User: The target is the coenzyme Q biosynthesis protein Coq4 from Pseudomonadota: MEFLKQTCRATLREGLSELYCHAPEVAEVSDRKGKSFRDHDLTHVIFGCDTSLEGEILLKPWILFGTTITVDEIKAYQADPEVKRLNEEGLEMMGGRLKTYILAFIYYFPMFFWIWLRCVRNMTEKWPHSEVTEAMLDTPLEELRRRYGITLYRHR

The starting nanobody, numbered sequentially like the target, is: EVQLVESGGGLVQPGGSLRLSCAASGFPFSYDSMYWVRQAPGKGLEWVSEINSDGSTTKYADSVEGRFTISRDNAKNTLYLQMNSLRPEDTAVYYCAKIAGYGFLGLGIFLSRGQGTLVTVSS

Predicted structure:
């Protein structure tokens, strides 16, 4: 996926289209659920995290520390019945809530720390989570990343 | 649209072997990790095995490690599960799966799977 590269010349809109090509199931849900779900998908593109389980896990510190997302927005998204169902289904498959969180913490904690560090040291301003404009959608990813000081953790 | 079609299930005696296949379409198969999951009668979904995009890394549930082998052929968009030394507790519907993370701040997953193929291990 081209949007995983730091110097991707594709626009944010083109990167989103590439994400949806690789994950049509995500596109279908975001089309039904609207703006808040699309806003989440855009963070995958700008922070260079694919829709794999690892990509979604590594995106979390980017969203928490690198965006303007509010607690109310987080609560509204997490309250969605489909998001709740997907969470419970995934945890059941992985062997339960506690085991899954402990193993994820041990393995991913160093990576979360490095992403946090990039947010606090490199970002010149936070990504405007719910306020992405049409002009931003038509801006190359390389330029947006330079403007916001976004240095991708895993260049691909 | 993600499409996954499992095949190769059947009835087998304990200690026997089966090879499952999954034909994938509607997404760039060679860029994604792929999964086998199973559902025993009256139980929830259980993760069985995972293979990364180029096949260089495989992972297995403890209950099947050493007996099952996941593989993929990216030229044919096909995922495989070789099941050896089958036991009655391996009886389940087996699903080929594409997993996308979808929990925002949770660990939710978006599971795309086929109709499954039934494996019955009966003594």
């Amino acid at each position: 996926m081209e949007f995983l590269k730091q110097t991707c010349r594709a626009t944010l809109r083109e990167g989103l289209s590439e994400l949806y090509c690789h994950a049509p199931e995500v596109a279908e849900v975001s089309d039904r659920k609207g703006k808040s779900f699309r806003d989440h998908d855009l963070t995958h593109v700008i922070f260079g995290c694919d829709t794999s389980l690892e990509g979604e896990i590594l995106l979390k510190p980017w969203i928490l520390f690198g965006t303007t997302i509010t607690v109310d927005e987080i609560k509204a998204y997490q309250a969605d019945p489909e998001v709740k169902r997907l969470n419970e289904e995934g945890l059941e498959m992985m062997g339960g809530r506690l085991k899954t969180y402990i193993l994820a913490f041990i393995y991913y904690f160093p990576m979360f720390f490095w992403i946090w560090l990039r947010c606090v040291r490199n970002m010149t301003e936070k990504w405007p989570h719910s306020e992405v404009t049409e002009a931003m959608l038509d801006t190359p990813l390389e330029e947006l990343r330079r403007r916001y000081g976004i240095t991708l953790y895993r260049h691909r | 649209e993600v499409q996954l079609v499992e095949s190769g299930g059947g009835l087998v005696q304990p200690g026997g072997s089966l090879r499952l296949s999954c034909a994938a379409s509607g997404f760039p198969f060679s860029y994604d990790s792929m999964y086998w999951v199973r559902q025993a009668p009256g139980k929830g979904l259980e993760w069985v095995s995972e293979i990364n995009s180029d096949g260089s890394t495989t992972k297995y549930a403890d209950s099947v490690e050493g007996r099952f082998t996941i593989s993929r052929d990216n030229a044919k968009n096909t995922l495989y599960l070789q099941m050896n030394s089958l036991r009655p507790e391996d009886t389940a519907v087996y699903y080929c799966a594409k997993i996308a993370g979808y929990g925002f701040l949770g660990l939710g997953i978006f599971l795309s799977r086929g109709q499954g193929t039934l494996v019955t291990v009966s003594s």

Expert: All structures and outcomes here are computed predictions, not measurements.

User: What do I99->M and F110->I do in the binder's CDR3?

Expert: They give a far better predicted binder, which becomes the reference. M99 keeps the contact with target M93 and also reaches L53, while I110 covers the same target residues as the phenylalanine: E25, V26, V29 and L86. Flexible methionine and compact isoleucine may fit these largely nonpolar surfaces better, but their contributions cannot be separated.

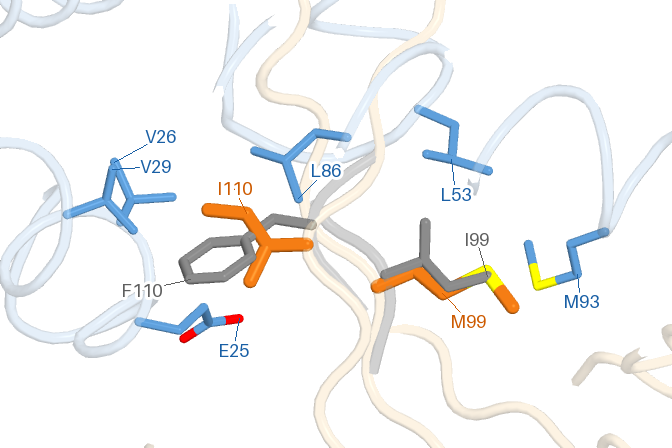
I99->M and F110->I near target E25, V26, L53, L86 and M93, with old side chains gray, new ones orange and target residues blue. The close-ups each come from a single predicted structure, whose polar contacts are dashed; the text goes by what most predictions agree on, which may be fewer bonds.

User: What about G103->I with L107->H, also in CDR3?

Expert: This variant comes out far behind in the prediction. In the reference, the backbones at these positions hydrogen-bond to target E56 and N87, respectively. The variant cannot be placed reliably on the target, so its contacts are unknown. Branched isoleucine may disfavor a loop shape that glycine allows.

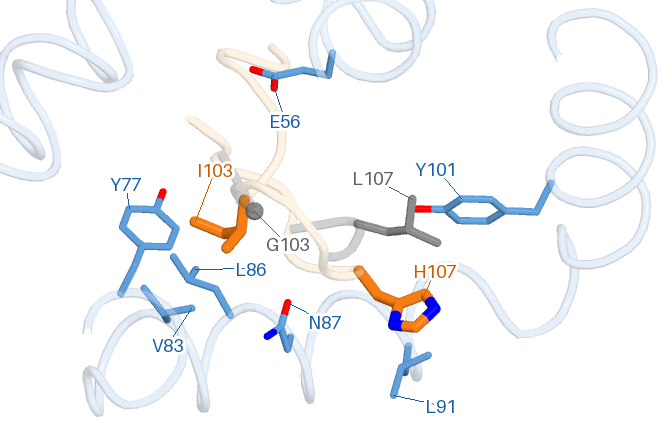
G103->I and L107->H with target E56, Y77, N87 and L91.

User: And F104->V in the same loop?

Expert: It is predicted to be tolerated, with no clear change, so the reference stays. Valine still touches target H40 and Y77, but loses I63, I69, I74 and the backbone hydrogen bonds to E56 and K60. New contacts elsewhere, including a backbone bond between binder I109 and target L86, may compensate.

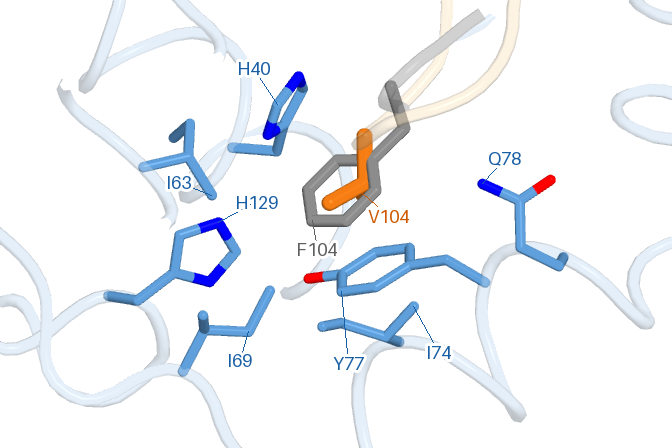
F104->V among target H40, I63, I69, I74 and Y77.

User: How does G108->F in CDR3 fare?

Expert: It is a large predicted loss. Glycine's backbone hydrogen bond to target N87 gives way to ring packing against Y77, V83, L86 and N87. Binder Y102 and I110 both lose target L86, suggesting that the ring displaces its neighbors.

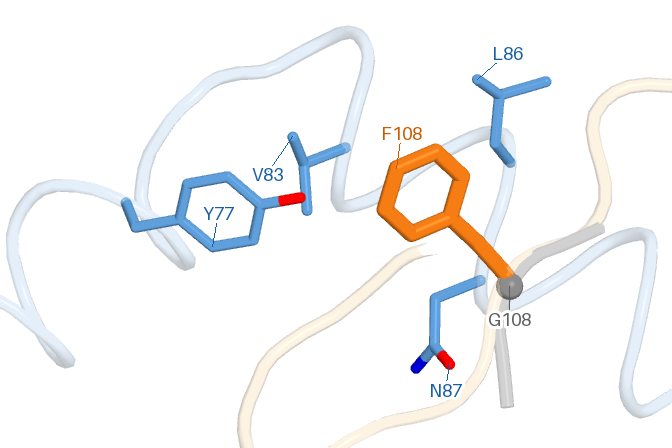
G108->F beside target Y77, V83, L86 and N87.

User: What happens with A100->H in CDR3?

Expert: The variant is a poorer predicted binder. Alanine touches only target E25, whereas histidine adds A23, V26 and a hydrogen bond to T51. However, binder F27 and P28 lose target P24 and C21, so the extra bulk may unsettle CDR1.

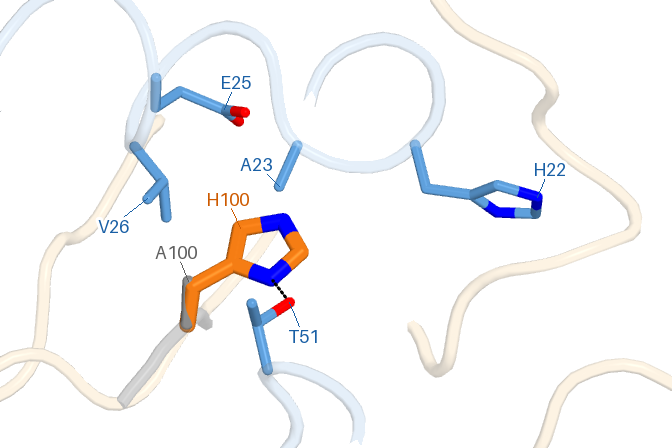
A100->H near target A23, E25, V26 and T51.

User: And G26->S in CDR1 with Y102->H in CDR3?

Expert: The pair comes out behind in the prediction. Either residue at 26 only grazes target P24. Histidine at 102 keeps target V26 and F37, loses V29 and L86, and hydrogen-bonds to Y77 instead of S30. The smaller, more polar ring probably fills this site less well, though it is not tested alone.

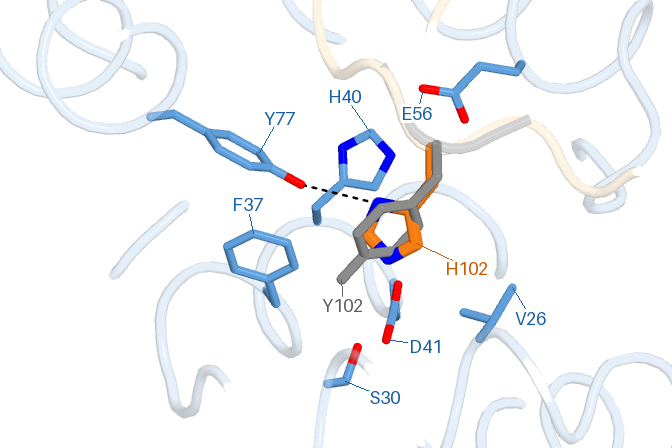
Y102->H with target V26, S30, F37 and Y77.

User: What about G101->I and I109->L, both in CDR3?

Expert: Together they are predicted to be very damaging. I101 retains the backbone bond to target T51 and adds packing on S52, L53 and E56. Leucine at 109 keeps target G90, trades L53 for M93 and gains a backbone bond to L86. Binder Y102 shifts from target V29 and L86 toward H40 and D41. These mixed changes do not readily explain the loss.

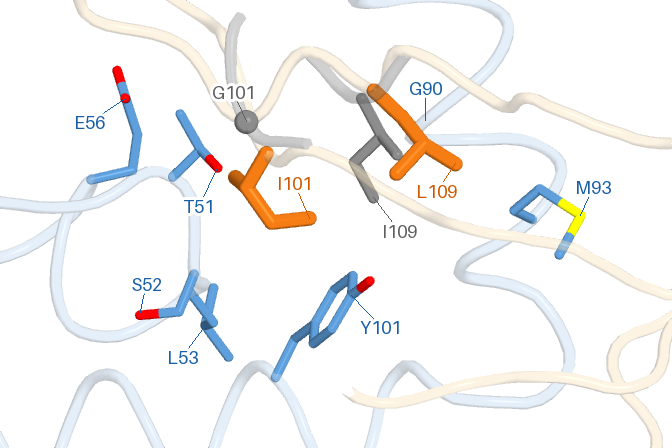
G101->I and I109->L near target T51, L53, E56, G90 and M93.

User: How about L107->Y with I110->Y?

Expert: A large predicted loss results. In the reference, L107 makes a backbone bond to target N87, and I110 rests against target E25, V26, V29 and L86. No dependable arrangement emerges for the variant, so crowding by tyrosine at 110 is only a guess.

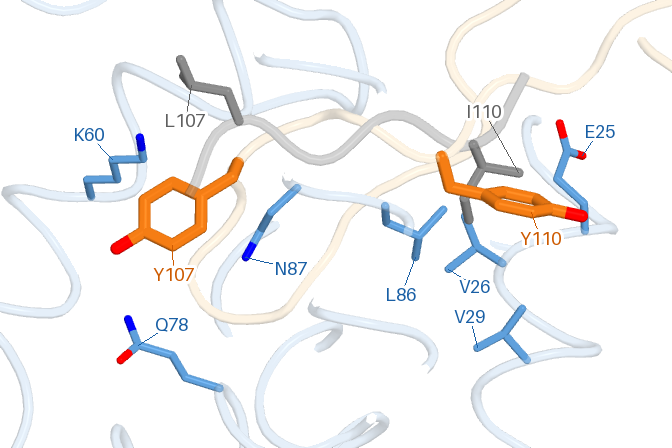
L107->Y and I110->Y with target E25, V26, V29, L86 and N87.

User: What does G101->Y do?

Expert: It is a predicted gain, and this variant becomes the reference. Tyrosine preserves the backbone bond to target T51, lies against S52, L53 and E56, and hydrogen-bonds to R97. Binder Y102 also gains a bond to target D41. Isoleucine at 101 makes similar contacts apart from target R97, so the difference may lie in that bond or in the accompanying I109->L.

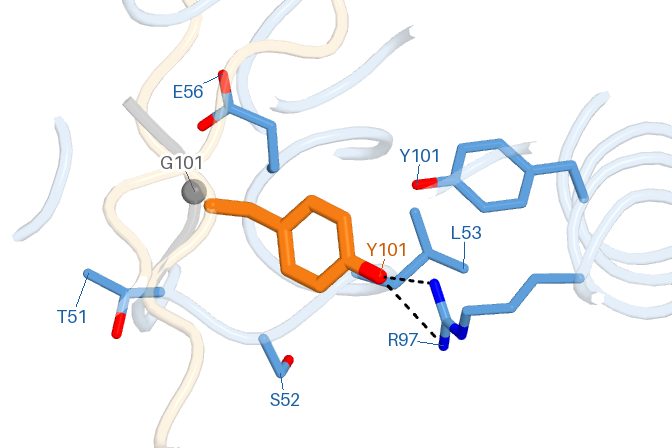
G101->Y beside target T51, S52, L53, E56 and R97.

User: And F104->W with L107->Y?

Expert: They come out level in the prediction and are not carried forward. In the reference, F104 now touches target H40, Y77 and V83. Tryptophan exchanges V83 for target I69 and H129 and adds backbone bonds to E56 and K60. Position 107 moves from the target's own Y101 to its N87, L91 and M94. Both larger rings seem to find room, without net benefit.

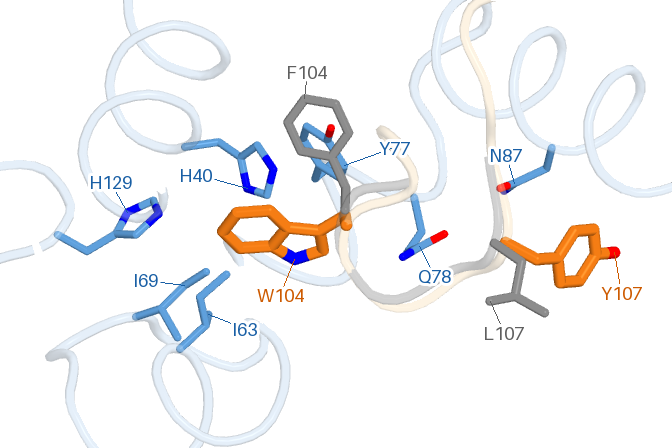
F104->W and L107->Y among target H40, I69, Y77, N87 and H129.

User: What about S33->T in CDR1?

Expert: It is predicted to be neutral, and the reference keeps serine. Neither residue contacts the target consistently, which probably explains why an added methyl group matters little.

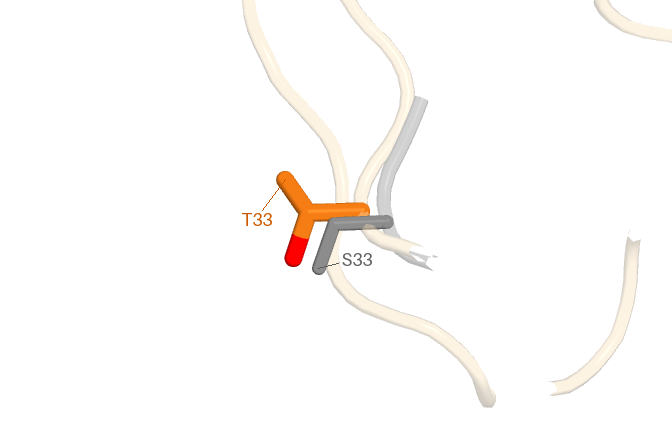
S33->T, with no target residue close enough to draw.

User: How do I110->L and L111->F in CDR3 fare?

Expert: They make a much poorer predicted binder. Leucine at 110 meets the same target residues as isoleucine, while position 111 goes from brushing target E89 to lying against M93. Binder I109 loses target E89 and M93, and binder Y102 loses target L86. The new ring may compete with I109, although the altered branching at 110 could also matter.

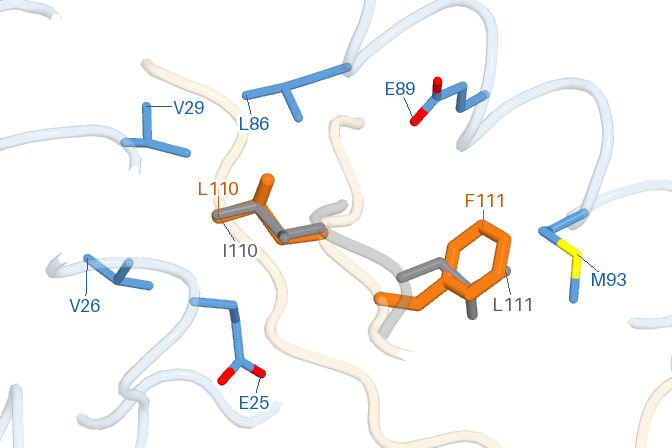
I110->L and L111->F near target E25, V26, L86, E89 and M93.

User: And P28->I in CDR1 with G103->S?

Expert: This is a predicted loss. Isoleucine keeps proline's contact with target H22 but not C21. Serine preserves the backbone bond to target E56, yet neighboring binder Y102 loses target L86. Reduced CDR1 packing or a shifted CDR3 could be responsible.

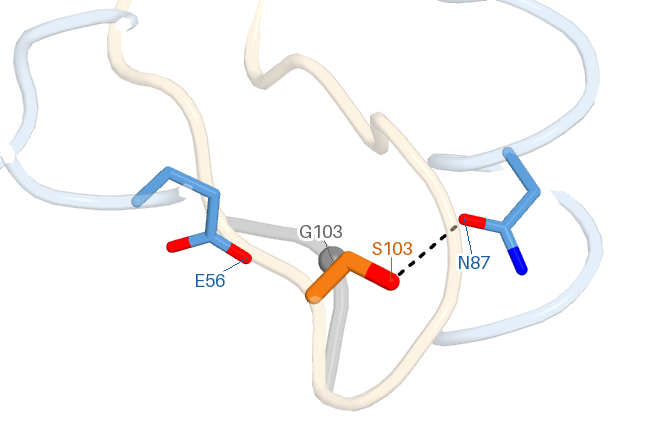
G103->S with target E56 and N87.

User: What about G103->K with L107->Y?

Expert: The variant falls far behind in the prediction. Lysine loses the backbone bond to target E56 and only skims E56, K60 and Y77. Y107 keeps target Y101 and adds L91 and M94, while binder W47 and M99 lose target M93. Since L107->Y is tolerated alongside F104->W, lysine is the likelier cause.

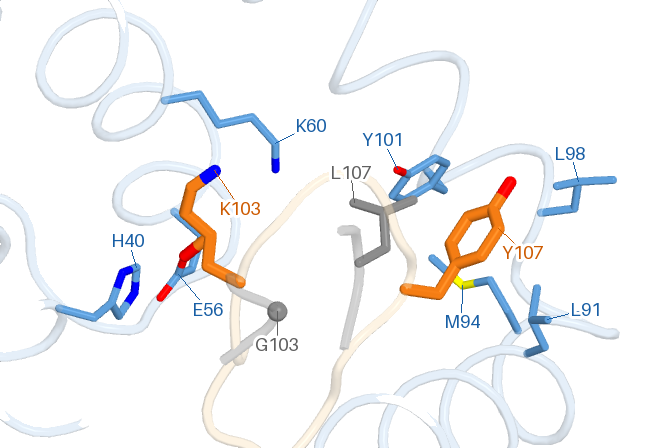
G103->K and L107->Y near target E56, K60, L91, M94 and Y101.

User: What happens with Y31->S in CDR1 and G106->W in CDR3?

Expert: The pair is predicted to be damaging. Serine gives up most of tyrosine's contact with target H22. W106 keeps the backbone bond to target K60 and reaches Q78, but binder G108 loses its bond to target N87. Either removing one ring or accommodating the other may be costly.

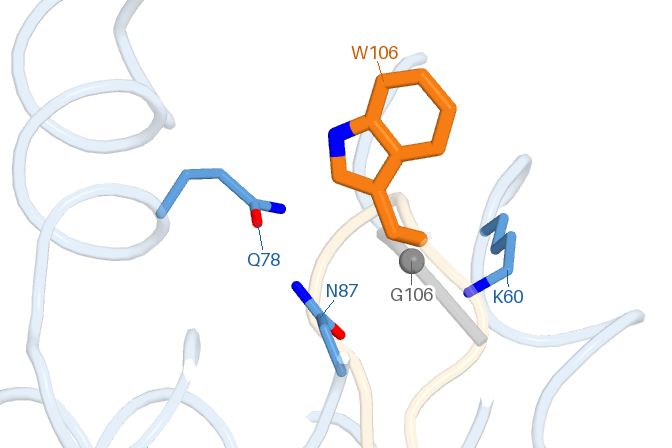
G106->W beside target K60, Q78 and N87.

User: And P28->T with F104->L?

Expert: The predicted loss is large. Proline sits against target C21 and H22, whereas threonine scarcely reaches H22. Leucine keeps target Y77 but moves from H40 and V83 to I63, I69 and I74, and binder Y102 again loses target L86. The tolerance for other residues at 104 points toward P28->T, without isolating it.

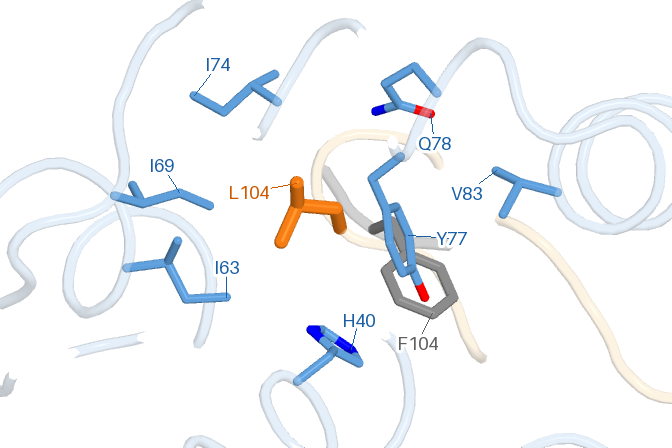
F104->L among target H40, I63, I69, I74, Y77 and V83.

User: What do D32->H in CDR1 and L107->N do?

Expert: They come out ahead in the prediction and form the new reference. Aspartate hardly meets target H22, while histidine packs against it and hydrogen-bonds to both its backbone and side chain. Position 107 moves from target Y101 to M94. The closer pairing with H22 plausibly explains the gain, though neither substitution is tested alone.

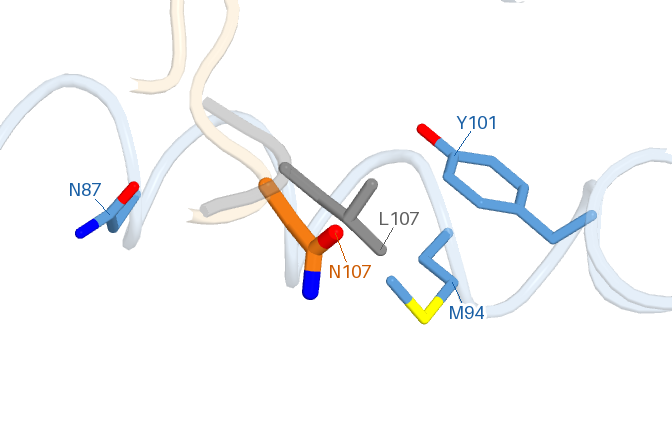
L107->N near target N87, M94 and Y101.

User: How about A100->Y?

Expert: It is predicted to be strongly damaging. Tyrosine extends alanine's contact with target E25 to A23 and T51, and hydrogen-bonds to E25. Meanwhile, binder F27, M99 and Y101 lose packing on target P24, M93 and T51, respectively. As with histidine, a large residue here seems to gain contacts at its neighbors' expense.

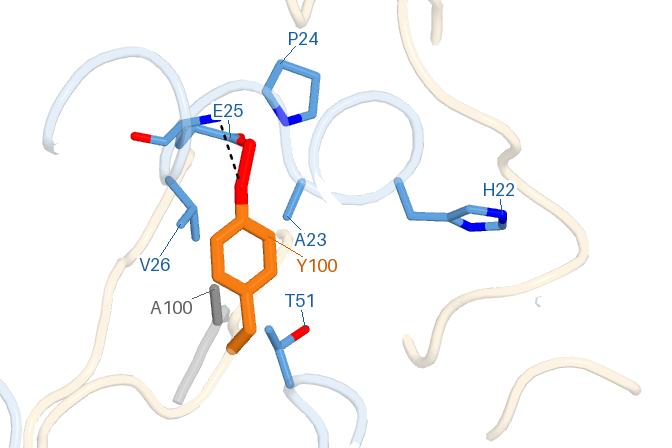
A100->Y with target A23, P24, E25 and T51.

User: Which design is best overall, and what does this target want?

Expert: The best carries D32->H, I99->M, G101->Y, L107->N and F110->I. It is a far better predicted binder than the start, with a confidently modelled interface.

Its sequence is: EVQLVESGGGLVQPGGSLRLSCAASGFPFSYHSMYWVRQAPGKGLEWVSEINSDGSTTKYADSVEGRFTISRDNAKNTLYLQMNSLRPEDTAVYYCAKMAYYGFLGNGIILSRGQGTLVTVSS

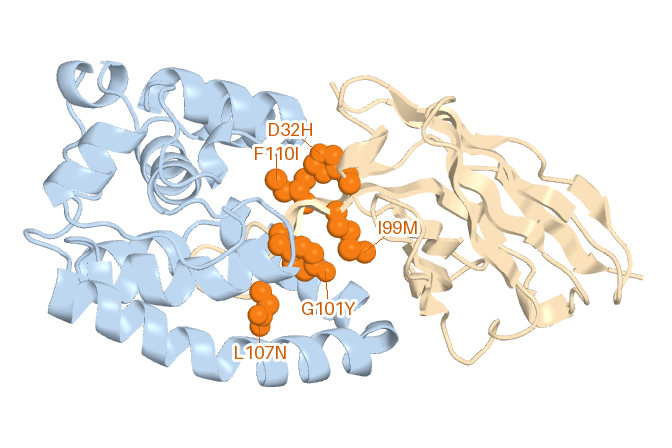
The whole final complex, with the target pale blue, the binder pale orange and side chains that differ from the start as orange spheres.

The predictions favor an interface carried mainly by CDR3. Tyrosines at binder 101 and 102 combine ring packing with hydrogen bonds, the first to target R97 and the second to target S30 and D41. Nonpolar binder M99, I109 and I110 cover target M93, G90, V26 and L86, while binder F104 and L105 pack around target Y77 and I63. In CDR1, the favored combination is P28, Y31 and H32 gathered around target H22.

The predictions also favor alanine at binder 100 and glycine at 108. Glycines at 103 and 106, whose backbones bond to target E56 and K60, look worth keeping too, though that evidence comes from paired substitutions. Binder positions 33, 104 and 107 allow some variation. The changes to avoid are rings at 100 or 108 and substitutions that pull binder Y102 off target L86, a recurring feature of predicted losses. Added bulk is expected to help only where the surrounding loop can accommodate it.